# Reading a nanobody interface on an HSP20-like chaperone

The target is an HSP20-like chaperone, or possibly one domain of it, from Chytridiomycota incertae sedis.

Target sequence: MLAPTVLWAQRTNEIFITIDLMDIENPTVNLTAEKLYFQGRSLGKDYEVELKFFNKIDPEASKQSITPRNAFFILIKEEKEKEYWPRLLEAKGKLHYLKTDFGRWKDEDDDDDVPNPMEGLDFSQVS

Starting nanobody: EVQLVESGGGVVQPGGSLRLSCVASRIIYDDDRMAWYRQTPGNQRDWLATIIGETFTRYADSVKGRFTVSRDNAKNTVYLQMNSLRPEDTALYYCRDKYEGYWGQGTLVTVSS

Here is the predicted structure of the unmutated complex.
Amino acid sequence: MLAPTVLWAQRTNEIFITIDLMDIENPTVNLTAEKLYFQGRSLGKDYEVELKFFNKIDPEASKQSITPRNAFFILIKEEKEKEYWPRLLEAKGKLHYLKTDFGRWKDEDDDDDVPNPMEGLDFSQVS
Amino acid sequence: EVQLVESGGGVVQPGGSLRLSCVASRIIYDDDRMAWYRQTPGNQRDWLATIIGETFTRYADSVKGRFTVSRDNAKNTVYLQMNSLRPEDTALYYCRDKYEGYWGQGTLVTVSS
């Protein structure tokens, strides 16, 4: 199985994750406080990824939106009003498939407004 | 252990320009967050600019349009180009590696007539 390109960004209380696959078929999503597992088929190929988070999220409060363009997740951090995570994953190191979502990125020091990531999307609870 | 070394500070007249450099002891990757701050005596450090990768930049309102952050990954170096300098820009300027949380020693910029 191949690893999909994964884009991510954060806010004080949220993590945004995009699985950059079009027309996802037969998606399997497993979210716990410690990780996100995704598997699916896109354009004739099978993809799989496991993201073991730096810190905990709240699965019950987290949301997903799978569209023909991608699979998008809004993960709610378990601890509120804390410093930004230094990285998405618990393990240090760089992964070729994990990229910064510059369009959604808001630096923790920056006061500028950013677009609403929920605009124009239908969300459901992550299964 | 990661170290950051700032350089390029000095004395400059109002309206002048300086270019600061920050050399890291580690490889800087595309998703690393690097930032510049400054501090005057008795005050907290003020954020100035953040760069992620080579092209994604954000600036504090006080320096927007005057300062430009950039980087050269081949040299593990981050730059701060400062133009149209004012006396209130006089400060100790720090680089920060936001991935590991490290700070440099700082480089002094003095803007005076």
């Amino acid at each position: 199985m191949l690893a999909p390109t994964v884009l991510w960004a954060q806010r004080t209380n949220e993590i945004f994750i995009t699985i950059d696959l079009m027309d996802i078929e037969n998606p399997t999503v497993n979210l716990t406080a410690e990780k996100l597992y995704f598997q699916g088929r896109s354009l004739g190929k099978d993809y799989e990824v496991e993201l073991k988070f730096f810190n905990k999220i709240d699965p019950e409060a987290s949301k997903q939106s799978i569209t023909p363009r991608n699979a998008f997740f809004i993960l709610i951090k378990e601890e509120k009003e804390k410093e930004y995570w230094p990285r998405l994953l618990e393990a240090k190191g760089k992964l070729h498939y994990l990229k910064t979502d510059f369009g959604r990125w808001k630096d923790e020091d920056d006061d500028d407004d950013v677009p609403n990531p929920m605009e124009g999307l239908d969300f459901s609870q992550v299964s | 252990e990661v170290q950051l070394v700032e350089s390029g500070g000095g004395v400059v007249q109002p309206g002048g320009s300086l270019r600061l450099s920050c050399v890291a002891s580690r490889i800087i990757y595309d998703d690393d967050r690097m930032a510049w701050y400054r501090q005057t005596p008795g005050n907290q450090r003020d954020w100035l600019a953040t760069i992620i990768g080579e092209t994604f930049t954000r600036y504090a309102d006080s320096v927007k349009g005057r300062f430009t952050v950039s980087r050269d990954n081949a040299k593990n170096t981050v730059y701060l180009q400062m133009n149209s300098l004012r006396p209130e820009d006089t400060a100790l300027y720090y680089c920060r590696d936001k991935y590991e949380g490290y700070w440099g020693q700082g480089t002094l910029v003095t803007v005076s007539s």

The site is mostly loops: Tyr84, Pro86, Phe102, Trp105 and an acidic run of Asp107, Glu108, Asp109, Asp110 and Asp112, plus Thr100 in a strand. Numbering is sequential along each chain, not by antibody convention.

All structures and effects come from computation, not from experiment. Every replacement is in the binder, and each variant is compared with the template, the best design so far.

## 1. Positions 29 and 31

What follows from changing tyrosine 29 to arginine and aspartate 31 to tyrosine, both in CDR1?

Computed binding goes down. In the template, Tyr29 rests against target Lys94 and Asp31 only grazes target Thr100. Arginine might repel that lysine, but the variant has no reliable pose to confirm this.

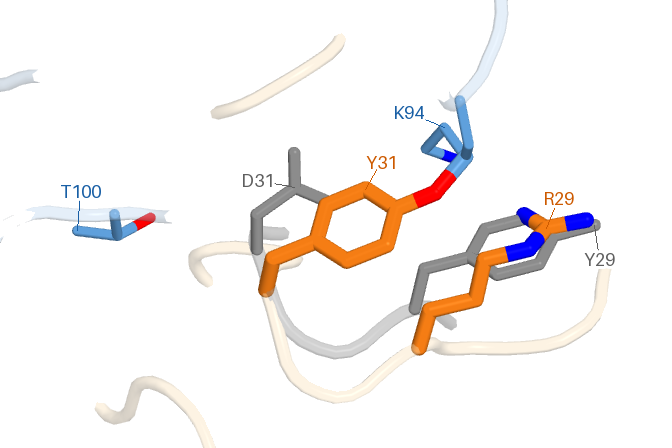
Tyrosine 29 to arginine and aspartate 31 to tyrosine, with old side chains gray, new ones orange, and target Lys94 and Thr100 blue. The close-ups each come from a single predicted structure, whose polar contacts are dashed; the text follows the consensus of the predictions, so the two can differ.

## 2. Positions 98 and 99

In CDR3, what about lysine 98 to arginine with tyrosine 99 to phenylalanine?

The pair is predicted to be very damaging. Binder Lys98 forms salt bridges with target Asp107, Glu108 and Asp109, while Tyr99 lies against target Arg87. Arginine keeps the charge, but its broader tip may fit poorly; the new pose is uncertain.

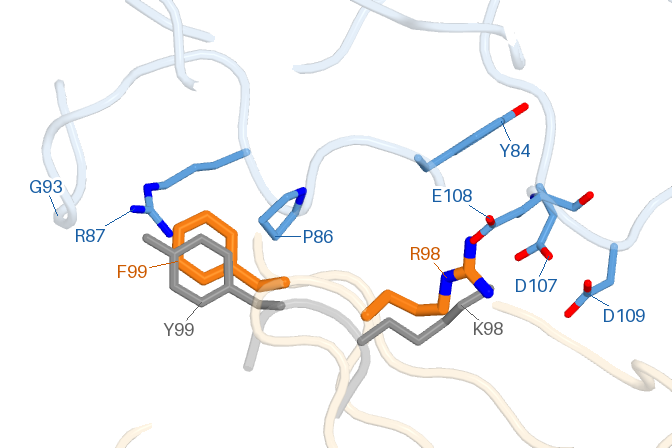
Lysine 98 to arginine and tyrosine 99 to phenylalanine, with target Arg87, Asp107, Glu108 and Asp109.

## 3. Positions 31 and 98

How does lysine 98 to arginine fare alongside aspartate 31 to leucine?

This variant is expected to be a much weaker binder, and cannot be placed confidently. Binder Asp31 has little contact to lose, so suspicion falls on the recurring Arg98, though neither replacement is tested alone.

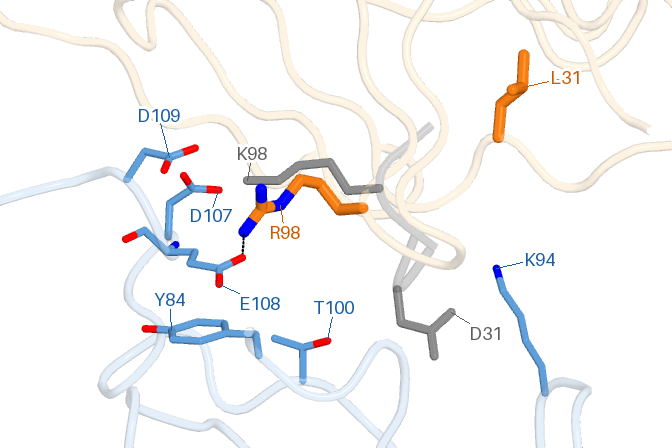
Lysine 98 to arginine and aspartate 31 to leucine, with target Thr100, Asp107, Glu108 and Asp109.

## 4. Positions 52 and 98

What happens with isoleucine 52 to valine in CDR2 and lysine 98 to tyrosine?

Computed binding drops sharply, leaving no dependable pose. Binder Ile52 packs against target Phe102 and Trp105, and valine has less reach. Tyrosine also removes the charge facing the target's acidic run.

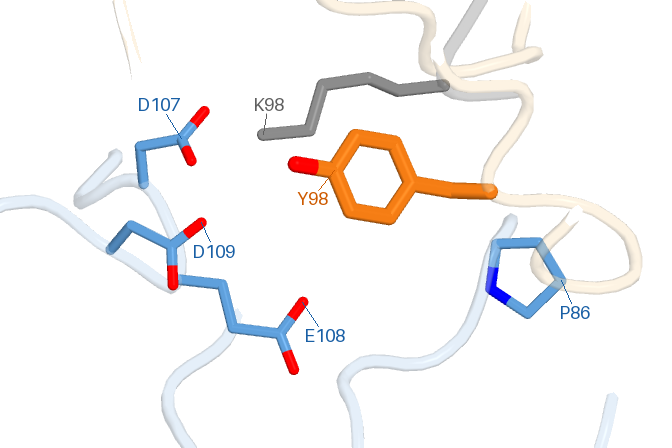
Lysine 98 to tyrosine, with target Pro86, Asp107, Glu108 and Asp109.

## 5. Positions 99 and 100

How does CDR3 respond to tyrosine 99 to threonine and glutamate 100 to aspartate?

The variant comes out far ahead in the prediction and becomes the template. Binder Thr99 sits against target Pro86, whereas tyrosine met Arg87. Asp100 gives up glutamate's salt bridge to target Lys92 and finds no steady partner. Shorter side chains may let the loop settle closer, but their contributions cannot be separated.

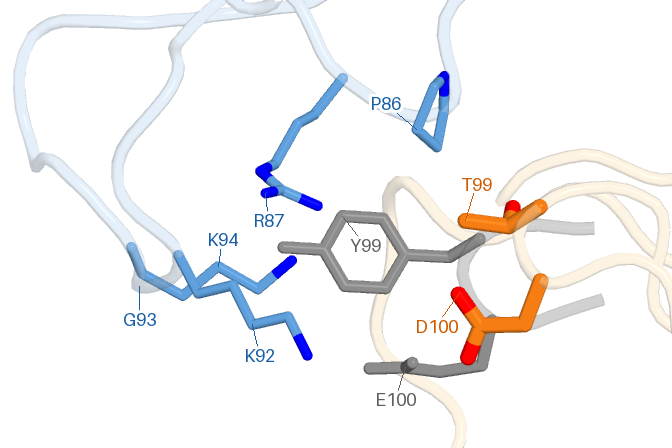
Tyrosine 99 to threonine and glutamate 100 to aspartate, with target Pro86, Arg87 and Lys92.

## 6. Positions 29 and 52

What is the effect of tyrosine 29 to histidine with isoleucine 52 to proline?

The modelled interaction gets much weaker. The original side chains touch target Lys94 and the Phe102–Trp105 patch, respectively. Proline could distort CDR2, although the pose is too uncertain to tell.

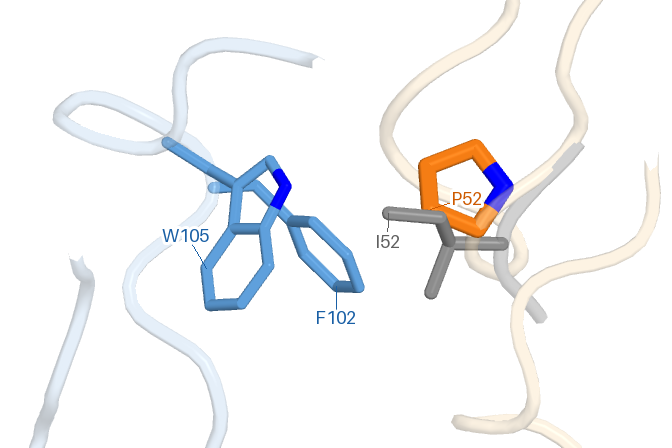
Isoleucine 52 to proline, overlaid on the template's pose, with target Phe102 and Trp105.

## 7. Positions 52 and 58

Within CDR2, what comes of isoleucine 52 to alanine and arginine 58 to methionine?

The variant falls far behind in the prediction, without a trustworthy pose. Alanine offers little surface to the target's aromatic patch, and neutral methionine cannot reproduce Arg58's salt bridge to target Asp110. Either loss could matter.

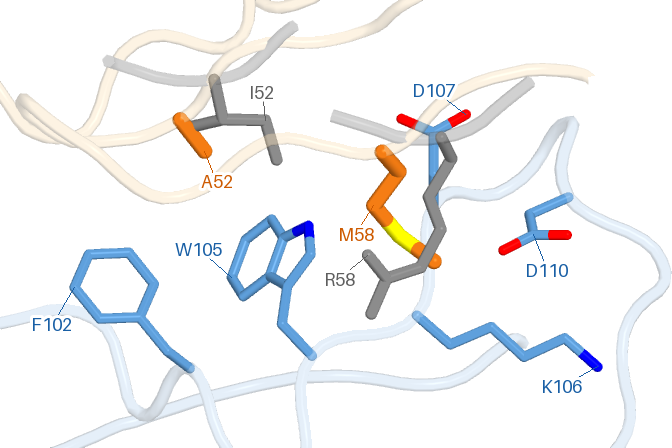
Isoleucine 52 to alanine and arginine 58 to methionine, with target Phe102, Trp105 and Asp110.

## 8. Positions 33 and 99

What about arginine 33 to methionine in CDR1 with threonine 99 to leucine?

Computed binding goes down steeply, and the placement is unresolved. Binder Arg33 lies against target Trp105 and pairs with Glu108; methionine could imitate only the packing. Leucine may also crowd target Pro86, where threonine fits.

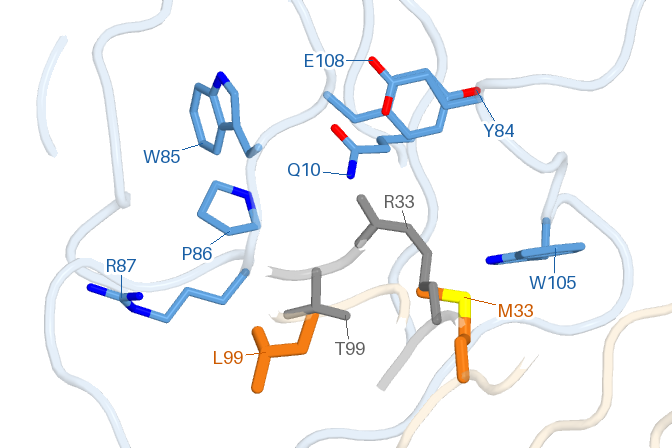
Arginine 33 to methionine and threonine 99 to leucine, with target Pro86, Trp105 and Glu108.

## 9. Positions 58 and 98

What results from arginine 58 to asparagine and lysine 98 to asparagine?

A much weaker binder is expected, with no convincing pose. Together, the original residues form salt bridges along target Asp107 through Asp110. Asparagine is polar but short and uncharged, so it probably cannot substitute.

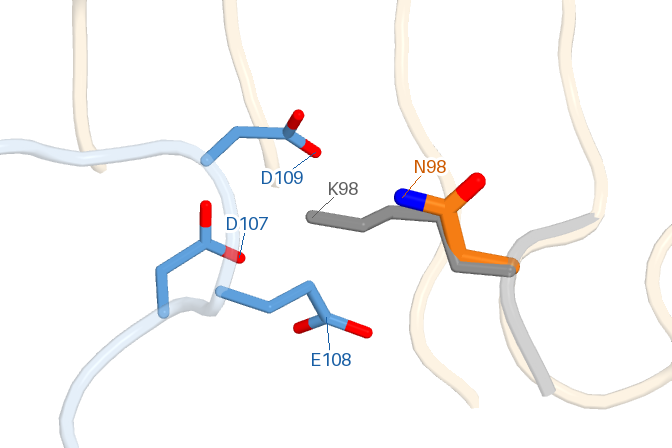
Lysine 98 to asparagine, overlaid on the template's pose, with target Asp107, Glu108 and Asp109.

## 10. Positions 31 and 58

How do aspartate 31 to serine and arginine 58 to lysine compare with the template?

They are predicted to be highly damaging. In this template, binder Asp31 has a salt bridge to target Lys94, which serine loses. Lys58 only brushes target Asp110, suggesting that arginine's reach and shape matter as well as its charge.

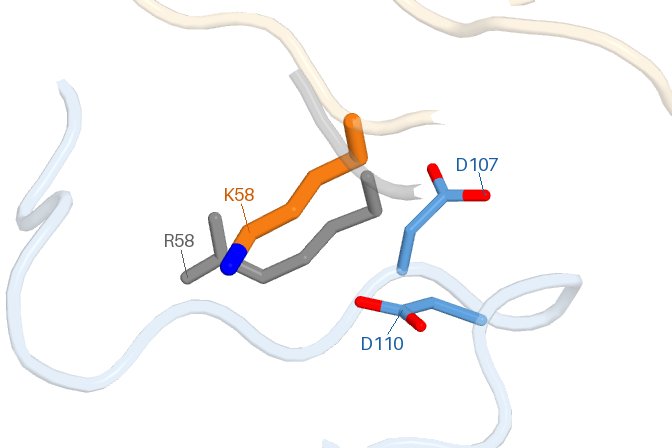
Arginine 58 to lysine, with target Asp107 and Asp110.

## 11. Positions 33 and 56

What do arginine 33 to lysine and, in CDR2, phenylalanine 56 to leucine do?

The modelled interaction weakens greatly, and the pose becomes unreliable. Both original residues touch target Trp105, and Phe56 also meets Phe102. The replacements preserve charge and hydrophobicity but lose flat groups that may suit these rings.

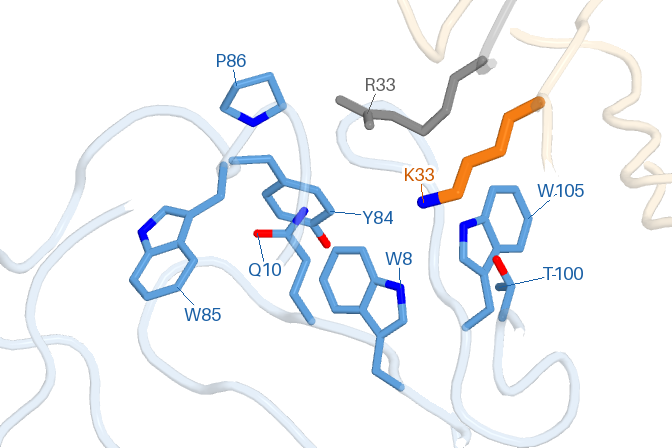
Arginine 33 to lysine, with target Tyr84, Pro86 and Trp105.

## 12. Positions 52 and 56

What happens with isoleucine 52 to tryptophan and phenylalanine 56 to histidine?

The variant comes out far behind in the prediction. Binder Trp52 retains target Phe102 and Trp105 and reaches Asp107, while His56 keeps Phe102 but loses Trp105. Crowding or a more polar ring at 56 may be responsible; the contacts alone do not explain so large a drop.

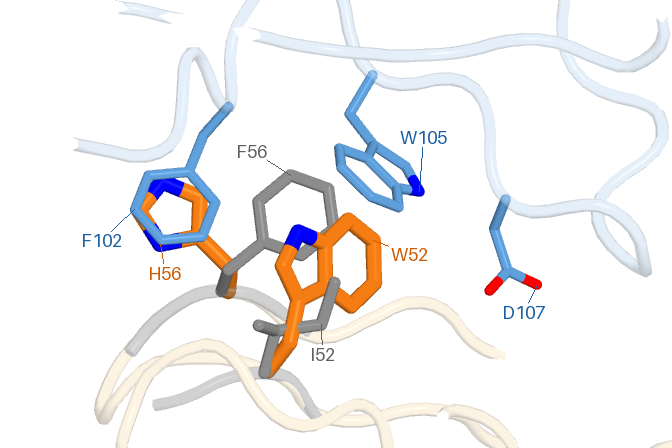
Isoleucine 52 to tryptophan and phenylalanine 56 to histidine, with target Phe102, Trp105 and Asp107.

## 13. Positions 29 and 33

How does CDR1 take tyrosine 29 to leucine with arginine 33 to tyrosine?

Computed binding falls a long way, and no firm pose emerges. Leucine replaces the ring beside target Lys94. Tyr33 might pack against target Trp105 but cannot form a salt bridge with Glu108, a plausible cost.

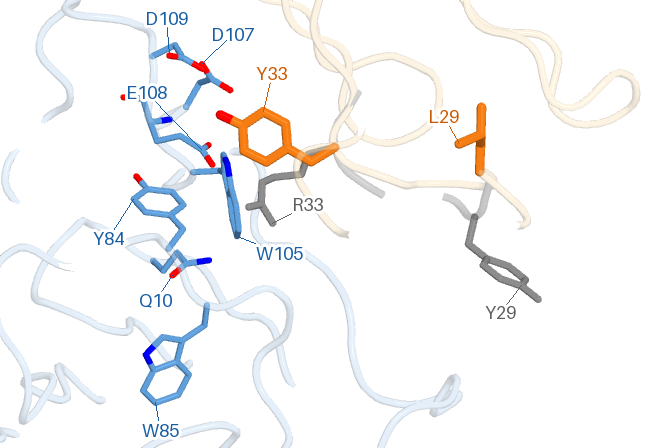
Arginine 33 to tyrosine and tyrosine 29 to leucine, overlaid on the template's pose, with target Trp105 and Glu108.

## 14. Positions 29 and 52

What about tyrosine 29 to glutamine with isoleucine 52 to threonine?

This is expected to be a weaker binder. Gln29 loses target Lys94, whose salt bridge shifts from binder Asp31 to Asp30. Binder Thr52 and Phe56 both keep target Phe102 but lose Trp105, and this thinner packing may contribute.

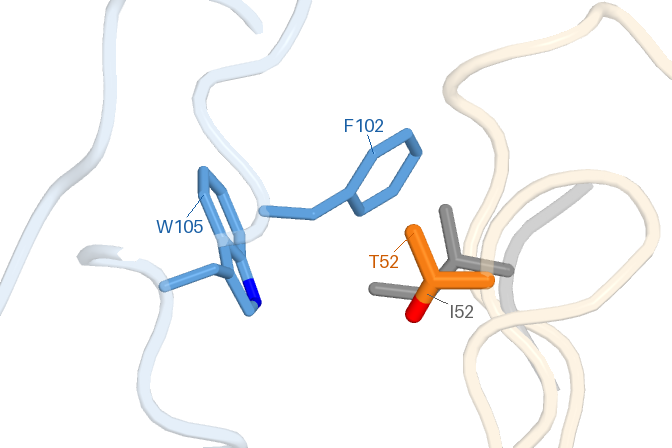
Isoleucine 52 to threonine, with target Phe102 and Trp105.

## 15. Positions 50 and 56

In CDR2, what follows from threonine 50 to serine and phenylalanine 56 to tyrosine?

The pair is predicted to be tolerated, with essentially no change, so the template stays. Ser50 keeps the hydrogen bond to target Asp107 but loses its packing there, while binder Arg58 gains some. Tyr56 preserves the aromatic contacts and adds hydrogen bonds to the target backbone at Trp105 and Asp107. Gains and losses may cancel.

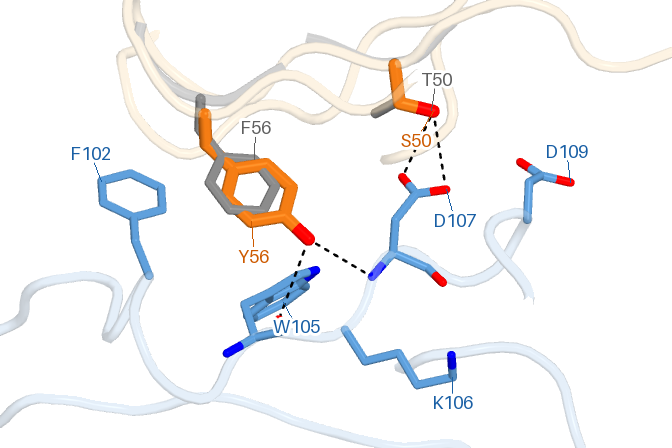
Threonine 50 to serine and phenylalanine 56 to tyrosine, with target Phe102, Trp105 and Asp107.

## 16. Positions 29 and 58

What comes of tyrosine 29 to histidine with arginine 58 to glycine?

The modelled interaction gets weaker. Neither new residue holds a steady contact, so the packing against target Lys94 and the salt bridge to target Asp110 both disappear. Either could account for the decline.

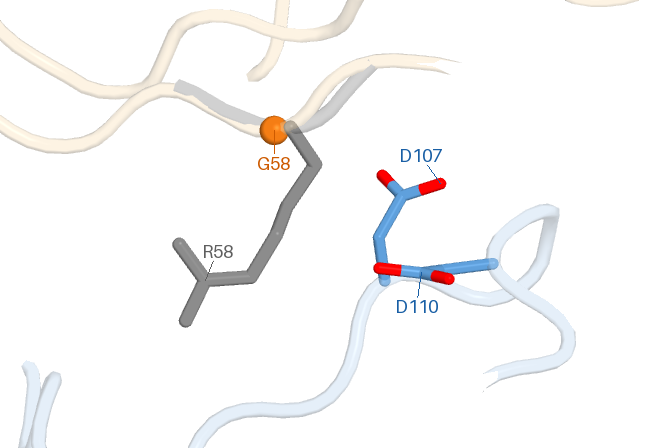
Arginine 58 to glycine, with target Asp107 and Asp110.

## 17. Positions 31 and 52

What is the effect of aspartate 31 to leucine with isoleucine 52 to histidine?

The pair is predicted to be advantageous and becomes the template. Binder His52 retains target Phe102 and Trp105, and its compact ring may suit them. Yet Leu31 gives up the salt bridge to target Lys94, and binder Phe56 loses Trp105, so the contacts do not readily explain the gain.

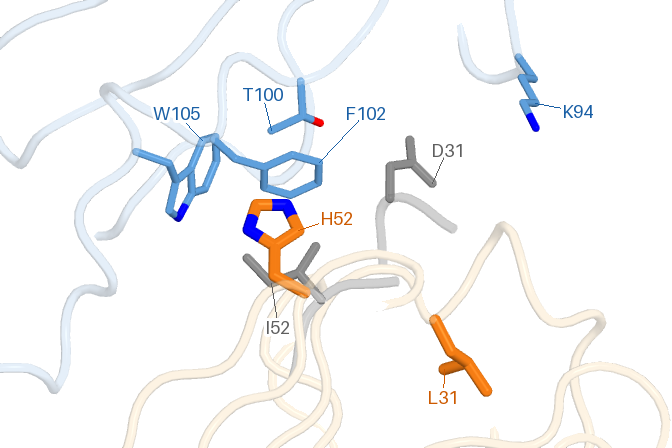
Aspartate 31 to leucine and isoleucine 52 to histidine, with target Lys94, Thr100, Phe102 and Trp105.

## What this target wants

The best design carries Leu31, His52, Thr99 and Asp100. It has a confidently modelled interface and is expected to be a much stronger binder than the starting nanobody.

Final sequence: EVQLVESGGGVVQPGGSLRLSCVASRIIYDLDRMAWYRQTPGNQRDWLATIHGETFTRYADSVKGRFTVSRDNAKNTVYLQMNSLRPEDTALYYCRDKTDGYWGQGTLVTVSS

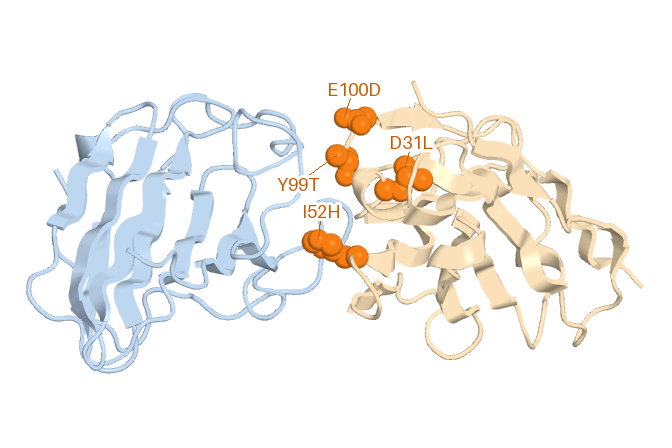
The final complex, with the target pale blue, the binder pale orange and side chains that differ from the start as orange spheres.

Because replacements come in pairs, lessons about single positions are inferences. The predictions favor positive side chains facing the target's acidic run: Arg33 at Glu108, Arg58 at Asp110 and Asp112, and Lys98 at Asp107 through Asp109. Every variant altering one of them falls behind, even when the charge is kept.

The binder's framework contributes too, though it is never varied: Tyr37 hydrogen-bonds to target Asp109, Trp47 packs against Asp109 and Asp110, and Lys64 pairs with Asp112. Binder Asp61 remains close to that same aspartate, a possible repulsion.

Against target Phe102 and Trp105, the predictions favor histidine or isoleucine at binder position 52 and phenylalanine or tyrosine at 56. They also favor a small hydroxyl side chain at 50 for target Asp107, and the compact Thr99 against target Pro86, accompanied by Asp100. Salt bridges to target Lys92 and Lys94 appear dispensable. They disfavor replacing the binder's basic anchors or Tyr29, and putting a smaller side chain, proline or bulky tryptophan at 52.